The target was an EthD family reductase from Alphaproteobacteria.

Target sequence: MIVVSVSYPNDPATRFDEAYYLQTHIPMVKQRWSGMGLQSVQVLRGLGTPDGGPAPMRITALLAWDSTEALGRAVEAHGAEIFGDIPNFTDGRPVMQVSEPAG

Starting nanobody, numbered sequentially along the chain: QVQLVESGGGSVQAGGSLRLSCAASGNISSLNIMGWFRQGPGKEREGVASISIKSGSTYYTDSVKGRFTISQDNAKNTIYLQMNSLKPEDTAMYFCAGITFSLGGRHPGNPDIYWGRGTQVTVSS

Predicted complex (target, then binder):
Amino acid sequence: MIVVSVSYPNDPATRFDEAYYLQTHIPMVKQRWSGMGLQSVQVLRGLGTPDGGPAPMRITALLAWDSTEALGRAVEAHGAEIFGDIPNFTDGRPVMQVSEPAG
Amino acid sequence: QVQLVESGGGSVQAGGSLRLSCAASGNISSLNIMGWFRQGPGKEREGVASISIKSGSTYYTDSVKGRFTISQDNAKNTIYLQMNSLKPEDTAMYFCAGITFSLGGRHPGNPDIYWGRGTQVTVSS
């Protein structure tokens, strides 16, 4: 199992349409990649730092995959559609990372 | 690490055609998806067309489907956008973008998104 994290910085200079993201983009991701080794999608809304400061990331999505091979095949098949949808909810640049469970 | 350079923008009358090019250079071995995006006056940036480099699969936004064609020349590490039957609504700054990632080895590489500087397309009525 591997996890892809996709975080959107809480940058006031950028737009983020959370309603579109939750109601259109994430459902499209699930529909296209379900059955291709996508195990789960969890979307986290940033609330702040423990000391009461503003959240560094406004939204973080966690996508669990069977393997990096499954992720690769899924991106080849539908990555163009998913990538092409990003401007519909944000002009910001996501921070993306591929990780594996380590504890 | 990846540089994307657009060219081919300009001014045309409605009904005309233009061909945009985007050349990729640098560490491009993990470049998996490339695409065209645009931002019109007073509008948000929107996706126009994209292509999976390995499979050749394409995507088009509805407003350009049937009029625009994305293609690639792998020998030149270049994608193209052939824009036919242009409309004033197609007036925008057009940006090339790409996603890199590595899926091999003991430590998969983290993906990243790269953007070009853009090329202006203006369509007069």

All structures and effects on binding were computed from modelled interfaces, and none was measured.

The first design carried P108R in the binder's CDR3, and its predicted engagement with the target remained steady. The proline had rested against target V98, whereas the arginine found no lasting partner, and binder L103 also lost touch with target G72. These contacts apparently contributed little. The starting nanobody remained the parent sequence, the best so far and the basis for the next design.

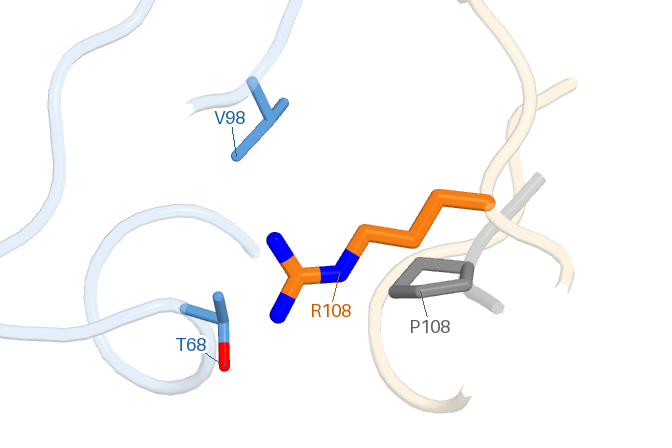
P108R near target T68 and V98, with the old binder laid onto the new pose, the old side chain in gray, the new one in orange and target residues in blue. Each close-up shows one of several predicted models, with close polar atoms joined by dashes; the text goes by what most predictions agree on, which may be fewer bonds.

With Y59I in CDR2, the complex was expected to be about as stable as before. The tyrosine had packed against target E81, while the smaller isoleucine only grazed target A77. Contact with target G72 passed from binder L103 to F101. The aromatic ring seemed dispensable, but its replacement offered no advantage and was not kept.

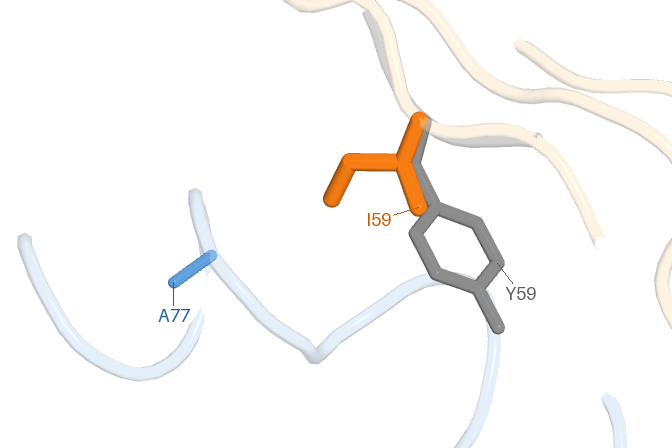
Y59I beside target A77, with the old binder laid onto the new pose.

For L103V in CDR3, the prediction was no appreciable difference. Leucine had reached target L71 and G72, and valine, one carbon shorter, reached only G72. Binder I113 also lost its contact with target F83. The interface appeared to tolerate this trimming, and the parent sequence stayed as it was.

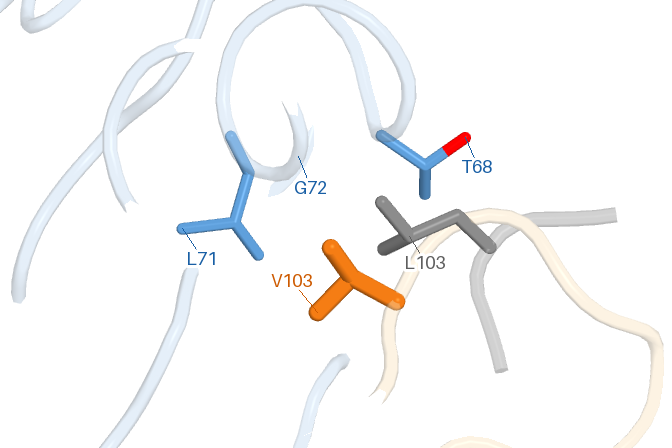
L103V with target T68, L71 and G72.

Predicted binding strength for the design combining S50T, S55N and I99L was far higher than for the parent sequence. In CDR2, S50 had only brushed target A80, but threonine, which adds a methyl group while keeping the hydroxyl, packed against it and hydrogen-bonded to its backbone. N55 likewise replaced a glancing contact with a hydrogen bond to the backbone of target E76. In CDR3, L99 lay against target F83, as isoleucine had.

Elsewhere, binder S52 gained a bond to the backbone of target E76, and framework E44 came near target D91, a potentially repulsive pairing of like charges. Better anchoring to the target's main chain was a plausible source of the gain, although this design alone could not divide the credit. All three substitutions entered the parent sequence.

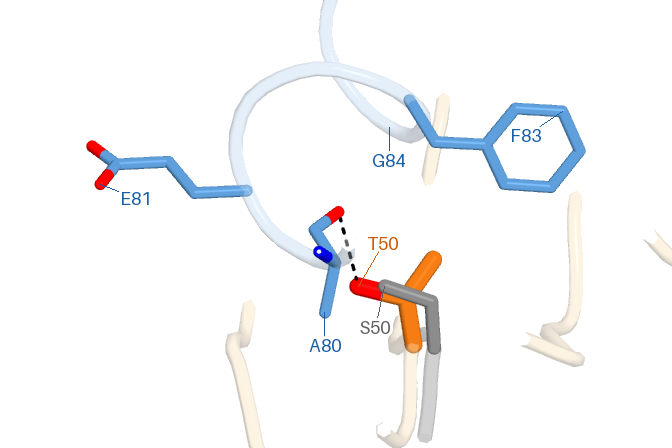
S50T with target A80, E81, F83 and G84.

Adding S57I in CDR2 was predicted to make binding tighter. The serine had made no consistent contact, whereas isoleucine settled against target A77, and binder K54 gained a salt bridge to target E76. An alanine on a helix presents a small nonpolar surface, which the larger hydrocarbon side chain was probably better able to cover. S57I was carried forward.

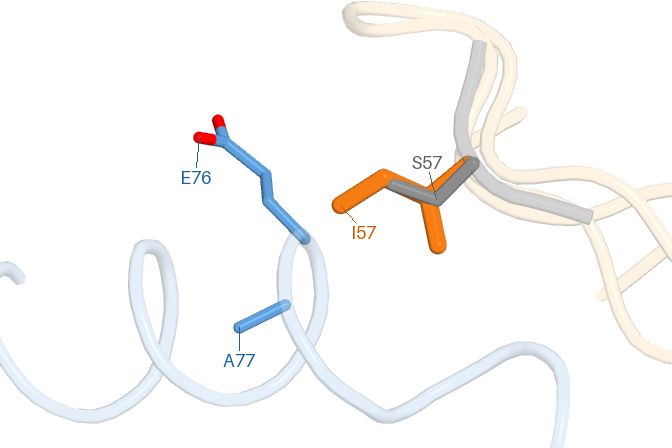
S57I with target E76 and A77.

Relative to this new parent sequence, P111R in CDR3 was predicted to strongly disfavor complex formation. The proline had lain along target strand residues M96, Q97 and V98. The variant could not be placed reliably on the target, so the arginine's contacts were unknown. A long, charged side chain may have suited the strand poorly, and the loop may also have depended on proline's rigidity. Proline was retained.

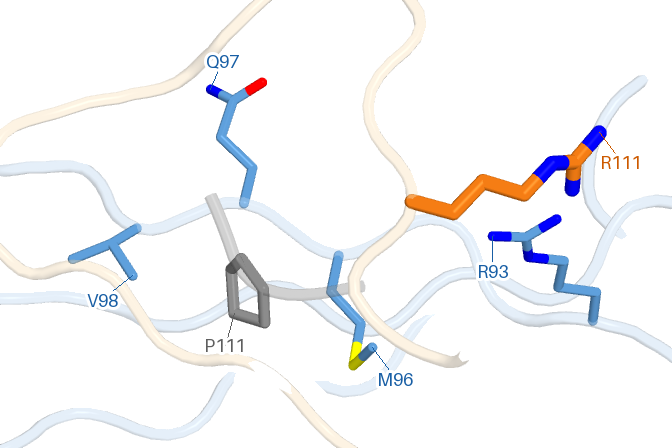
P111R near target R93, M96, Q97 and V98, with the variant laid onto the earlier design's pose.

The S52Y variant's modelled engagement with the target faded. In CDR2, the serine's hydrogen bond to the backbone of target E76 gave way to tyrosine packing against target V75 and E76. Binder K54 lost both its packing and its salt bridge with E76, and binder I33 parted from V75. The ring seemed to win its contacts at its neighbors' expense, and the substitution was dropped.

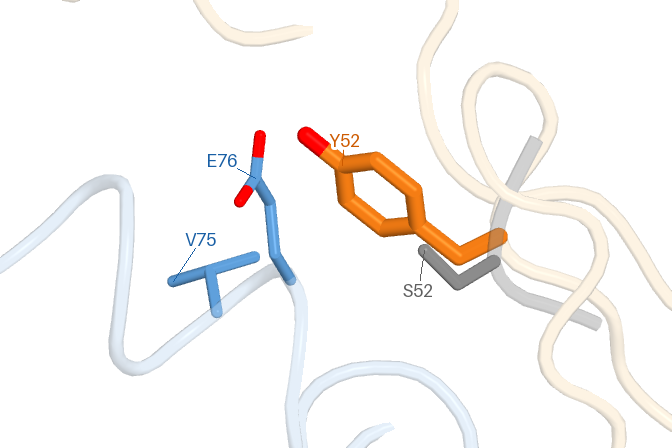
S52Y with target V75 and E76.

When the binder acquired S52Y, G98F and N110Y together, the complex was expected to be much less stable. In the parent sequence, S52 had bonded to the backbone of target E76, while in CDR3 G98 had skimmed target F83 and N110 had packed against target Q97 and bonded to the backbone of V98. No dependable pose emerged for the variant. The aromatic rings may have crowded the interface and displaced those hydrogen bonds, but their separate effects could not be read here. None was kept.

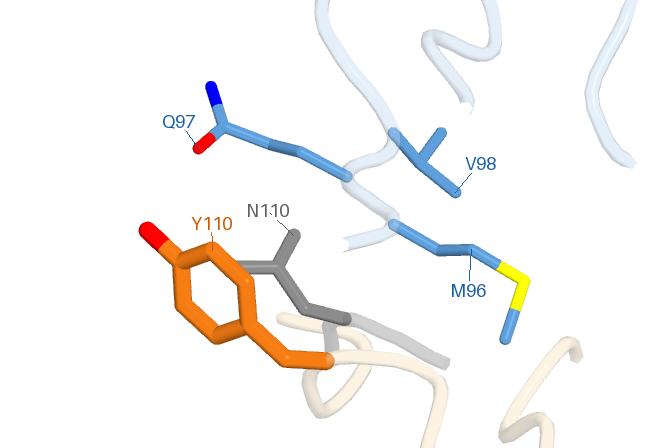
N110Y with target M96, Q97 and V98.

For I51L, F101I and I113D together, the prediction was far worse binding. Binder position 51 in CDR2 stayed in marginal contact with target A80, and position 101 in CDR3 still met target V75. The visible change was at CDR3 position 113, where isoleucine had packed against target F83, P94 and M96. Aspartate kept the backbone hydrogen bond to target R93 and added a salt bridge to it, but gave up that packing. The ion pair probably could not repay the loss of nonpolar contact, though the other substitutions may have contributed. The parent sequence was unchanged.

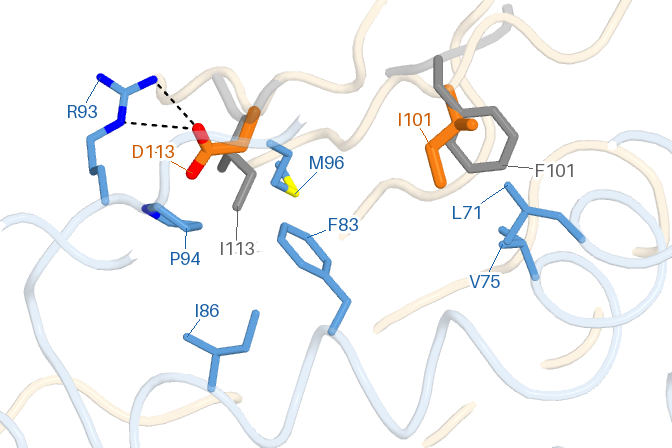
I113D and F101I with target L71, V75, F83, I86, R93, P94 and M96.

Introducing I113Y alone was predicted to make binding much weaker. Tyrosine preserved the backbone bond to target R93 and the packing against F83, P94 and M96, and it also reached target I86. The contacts therefore did not explain the loss, although a broad ring with a polar tip might have fitted this nonpolar patch less comfortably. Isoleucine stayed.

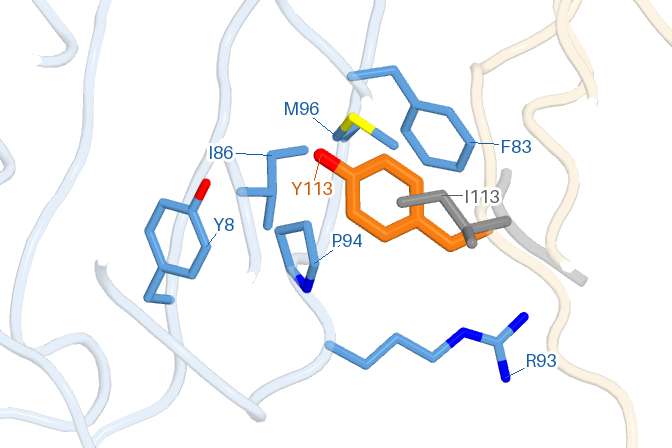
I113Y with target Y8, F83, I86, R93, P94 and M96.

Relative to the parent sequence, the combination of I33Y, S52D and L99Y left predicted complex formation about the same, although the binder shifted on the target. In CDR1, Y33 kept contact with target G79, A80 and F83 but not V75. D52 lost the serine's hydrogen bond and placed a negative charge near target E76. Y99 left target F83 to pack against G84 and P87 and bond to the backbone of G84.

Binder G47 and N55 gained hydrogen bonds to target N88 and E76, respectively, and binder F101 reached target I86. Meanwhile, framework F37 lost target F83 and G84, and framework E44 no longer packed against target R15. Gains and losses apparently balanced in the altered pose, which did not show that any of these substitutions would be harmless alone. They were not adopted.

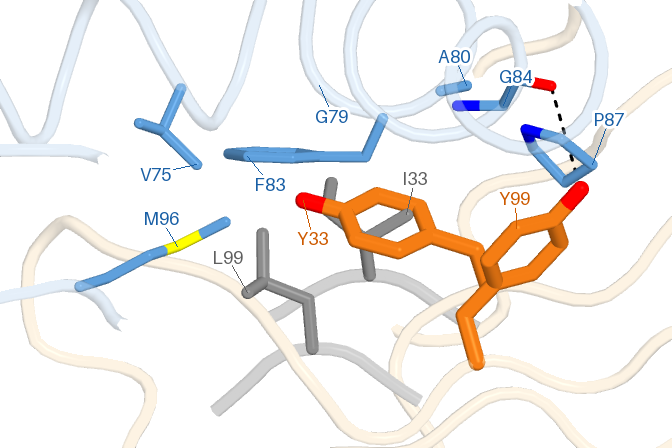
I33Y and L99Y with target V75, G79, A80, F83, G84, P87 and M96.

Computed binding strength for the L99I variant, which restored the starting residue, was far lower than for the parent sequence. Both isomers touched target F83, but with isoleucine, binder F37 and A97 lost their contacts with that ring and binder I33 lost target V75. Binder F101 did gain target L71. Isoleucine branches closer to the backbone, and this difference in shape probably disturbed the surrounding packing. The reversion isolated leucine as an important part of the parent sequence, and L99 was kept.

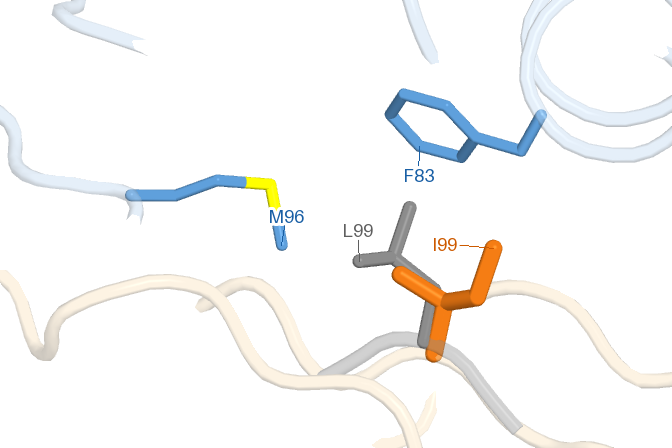
L99I with target F83 and M96.

Adding P111F was expected to weaken binding greatly. Where proline had spanned target M96, Q97 and V98, phenylalanine touched only M96. The adjacent binder N110 also lost its packing against Q97 and its bond to the backbone of V98. Since a charged and a nonpolar replacement had both fared badly, proline's compact shape or its restraint of the loop seemed to matter more than hydrophobicity alone. The substitution was rejected.

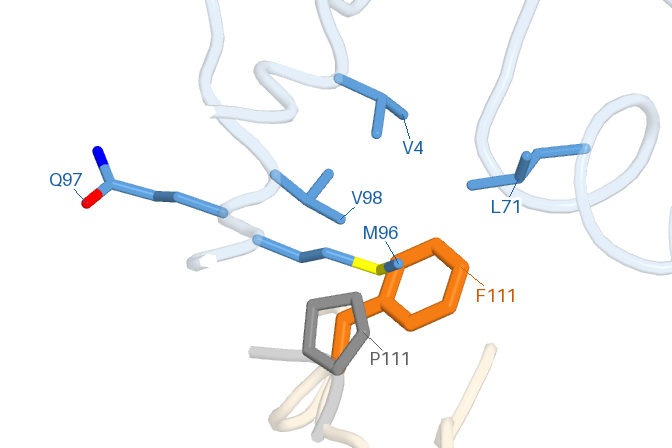
P111F with target V4, L71, M96, Q97 and V98.

With S52L, A97R and L99M, the complex was predicted to be far less stable. Binder A97 and L99 had both rested against target F83, and S52 had bonded to the backbone of target E76. The variant's pose was too uncertain to assign new contacts. Leucine lacks serine's hydroxyl, and arginine would have brought bulk and charge into a nonpolar cluster, but no single substitution could be blamed. The parent sequence stood.

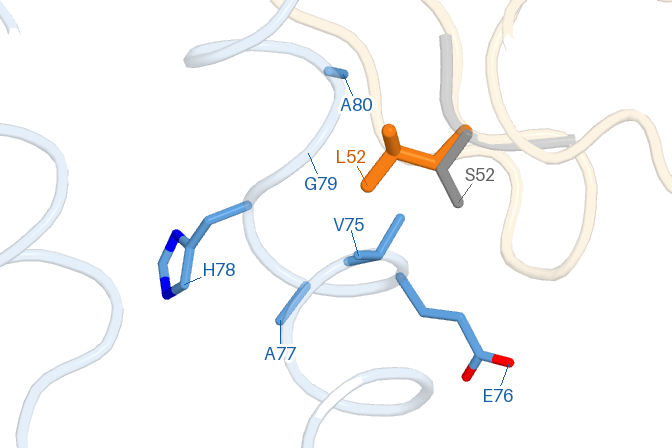
S52L near target V75 through A80, with the variant laid onto the earlier design's pose.

For F101L in CDR3, the prediction was better binding. Phenylalanine had packed against target V75, and leucine kept that contact while also reaching target L71. Binder N110 additionally gained packing against target M96. L71 and V75 lie about a helical turn apart, and a smaller, more flexible side chain may have fitted between them better than a flat ring. F101L joined the parent sequence.

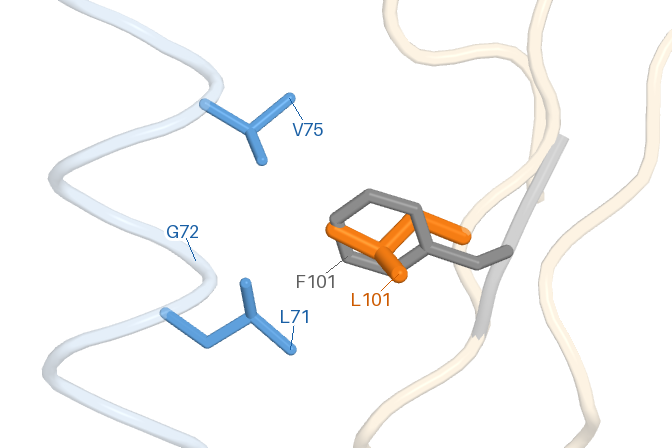
F101L with target L71, G72 and V75.

Relative to the updated parent sequence, L99F, P111A and I113M together were predicted to strongly disfavor complex formation. F99 kept target F83 and added M96, while M113 kept the isoleucine's contacts and added target I86. A111, however, touched only target M96, and binder N110 lost its packing against M96 and Q97 and its bond to the backbone of V98. This echoed P111F and suggested that the loop had loosened from the strand, although P111A was not tested alone. The design was set aside.

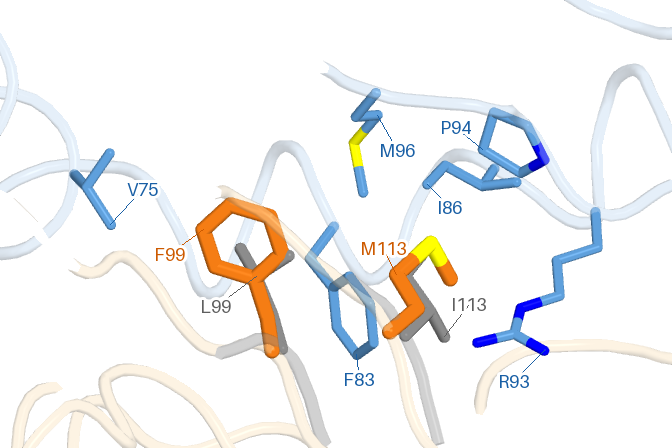
I113M and L99F with target V75, F83, I86, R93, P94 and M96.

In the design carrying N55S, L99I and P111F, predicted engagement with the target faded sharply. S55 packed against and hydrogen-bonded to target E76, in place of the asparagine's bond to its backbone. I99 still touched target F83, and F111 left target Q97 and V98 to lie against F83, I86, P94 and M96. Binder E44 moved clear of the like charge on target D91, but binder K54 lost its salt bridge to target E76 and binder L101 lost target V75. L99I and P111F had each been damaging alone, so the effect of N55S remained unresolved. None was carried forward.

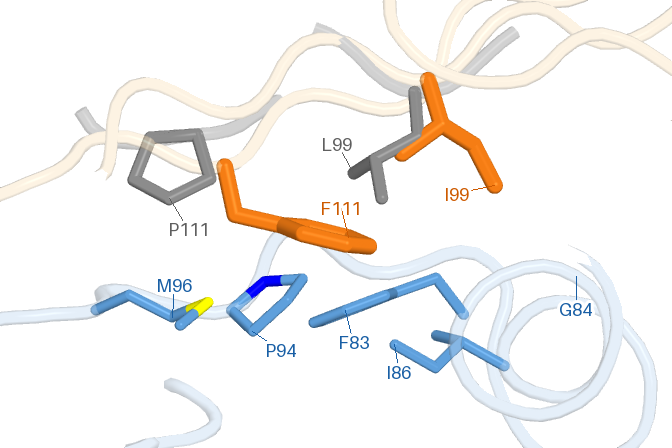
P111F and L99I near target F83, G84, I86, P94 and M96, with the old binder laid onto the new pose.

Modelled binding strength for the G98F variant was far lower than for the parent sequence. Like glycine, phenylalanine at this CDR3 position scarcely met target F83, and the only contact lost was between binder N110 and target M96. So small a change did not account for the result, and the cause may have lain within the binder, in the space or backbone freedom that glycine allowed. Glycine was retained.

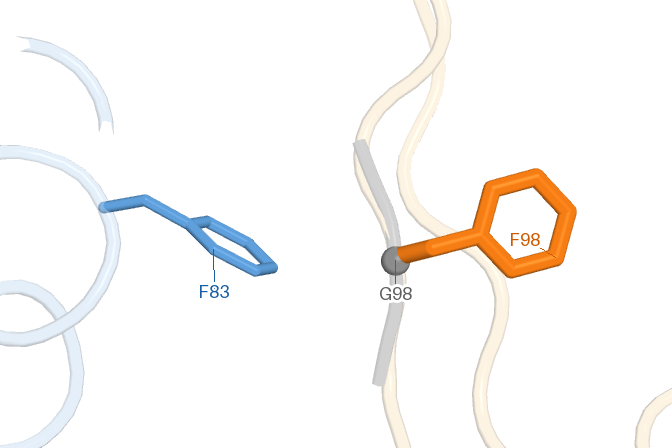
G98F beside target F83.

The best design overall carried S50T, S55N, S57I, I99L and F101L. It was predicted to bind far better than the starting nanobody, and its interface was modelled with confidence.

Final sequence: QVQLVESGGGSVQAGGSLRLSCAASGNISSLNIMGWFRQGPGKEREGVATISIKNGITYYTDSVKGRFTISQDNAKNTIYLQMNSLKPEDTAMYFCAGLTLSLGGRHPGNPDIYWGRGTQVTVSS

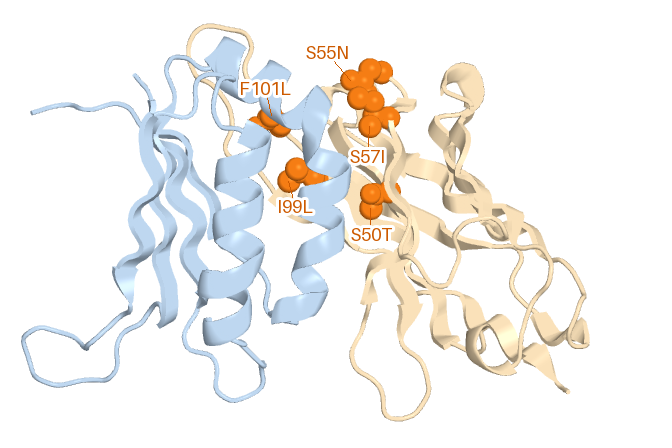
The whole final complex, with the target in pale blue, the binder in pale orange and the side chains that differ from the start as orange spheres.

The predictions favored a binder that surrounded target F83 with closely fitted nonpolar side chains, here I33, F37, A97, L99 and I113. Shape mattered as well as hydrophobicity: leucine was strongly preferred to isoleucine at binder position 99, and isoleucine to tyrosine at 113, where it also covered target P94 and M96. Along the target strand from M96 to V98, the favored arrangement was proline at binder position 111 beside the hydrogen-bonding N110.

On the target's helical surface, the predictions favored aliphatic side chains, with binder L101 against target L71 and V75 and binder I57 against target A77. Small polar residues at binder positions 50, 52 and 55 bonded to the backbone of target A80 and E76, and binder K54 paired with the charge of E76. Binder positions 59, 103 and 108 tolerated the substitutions tried. The changes to avoid, by these predictions, were replacing P111, returning position 99 to isoleucine, and placing aromatic bulk at 52, 98 or 113. New contacts at a substituted position were a poor guide on their own, especially when neighboring residues lost theirs.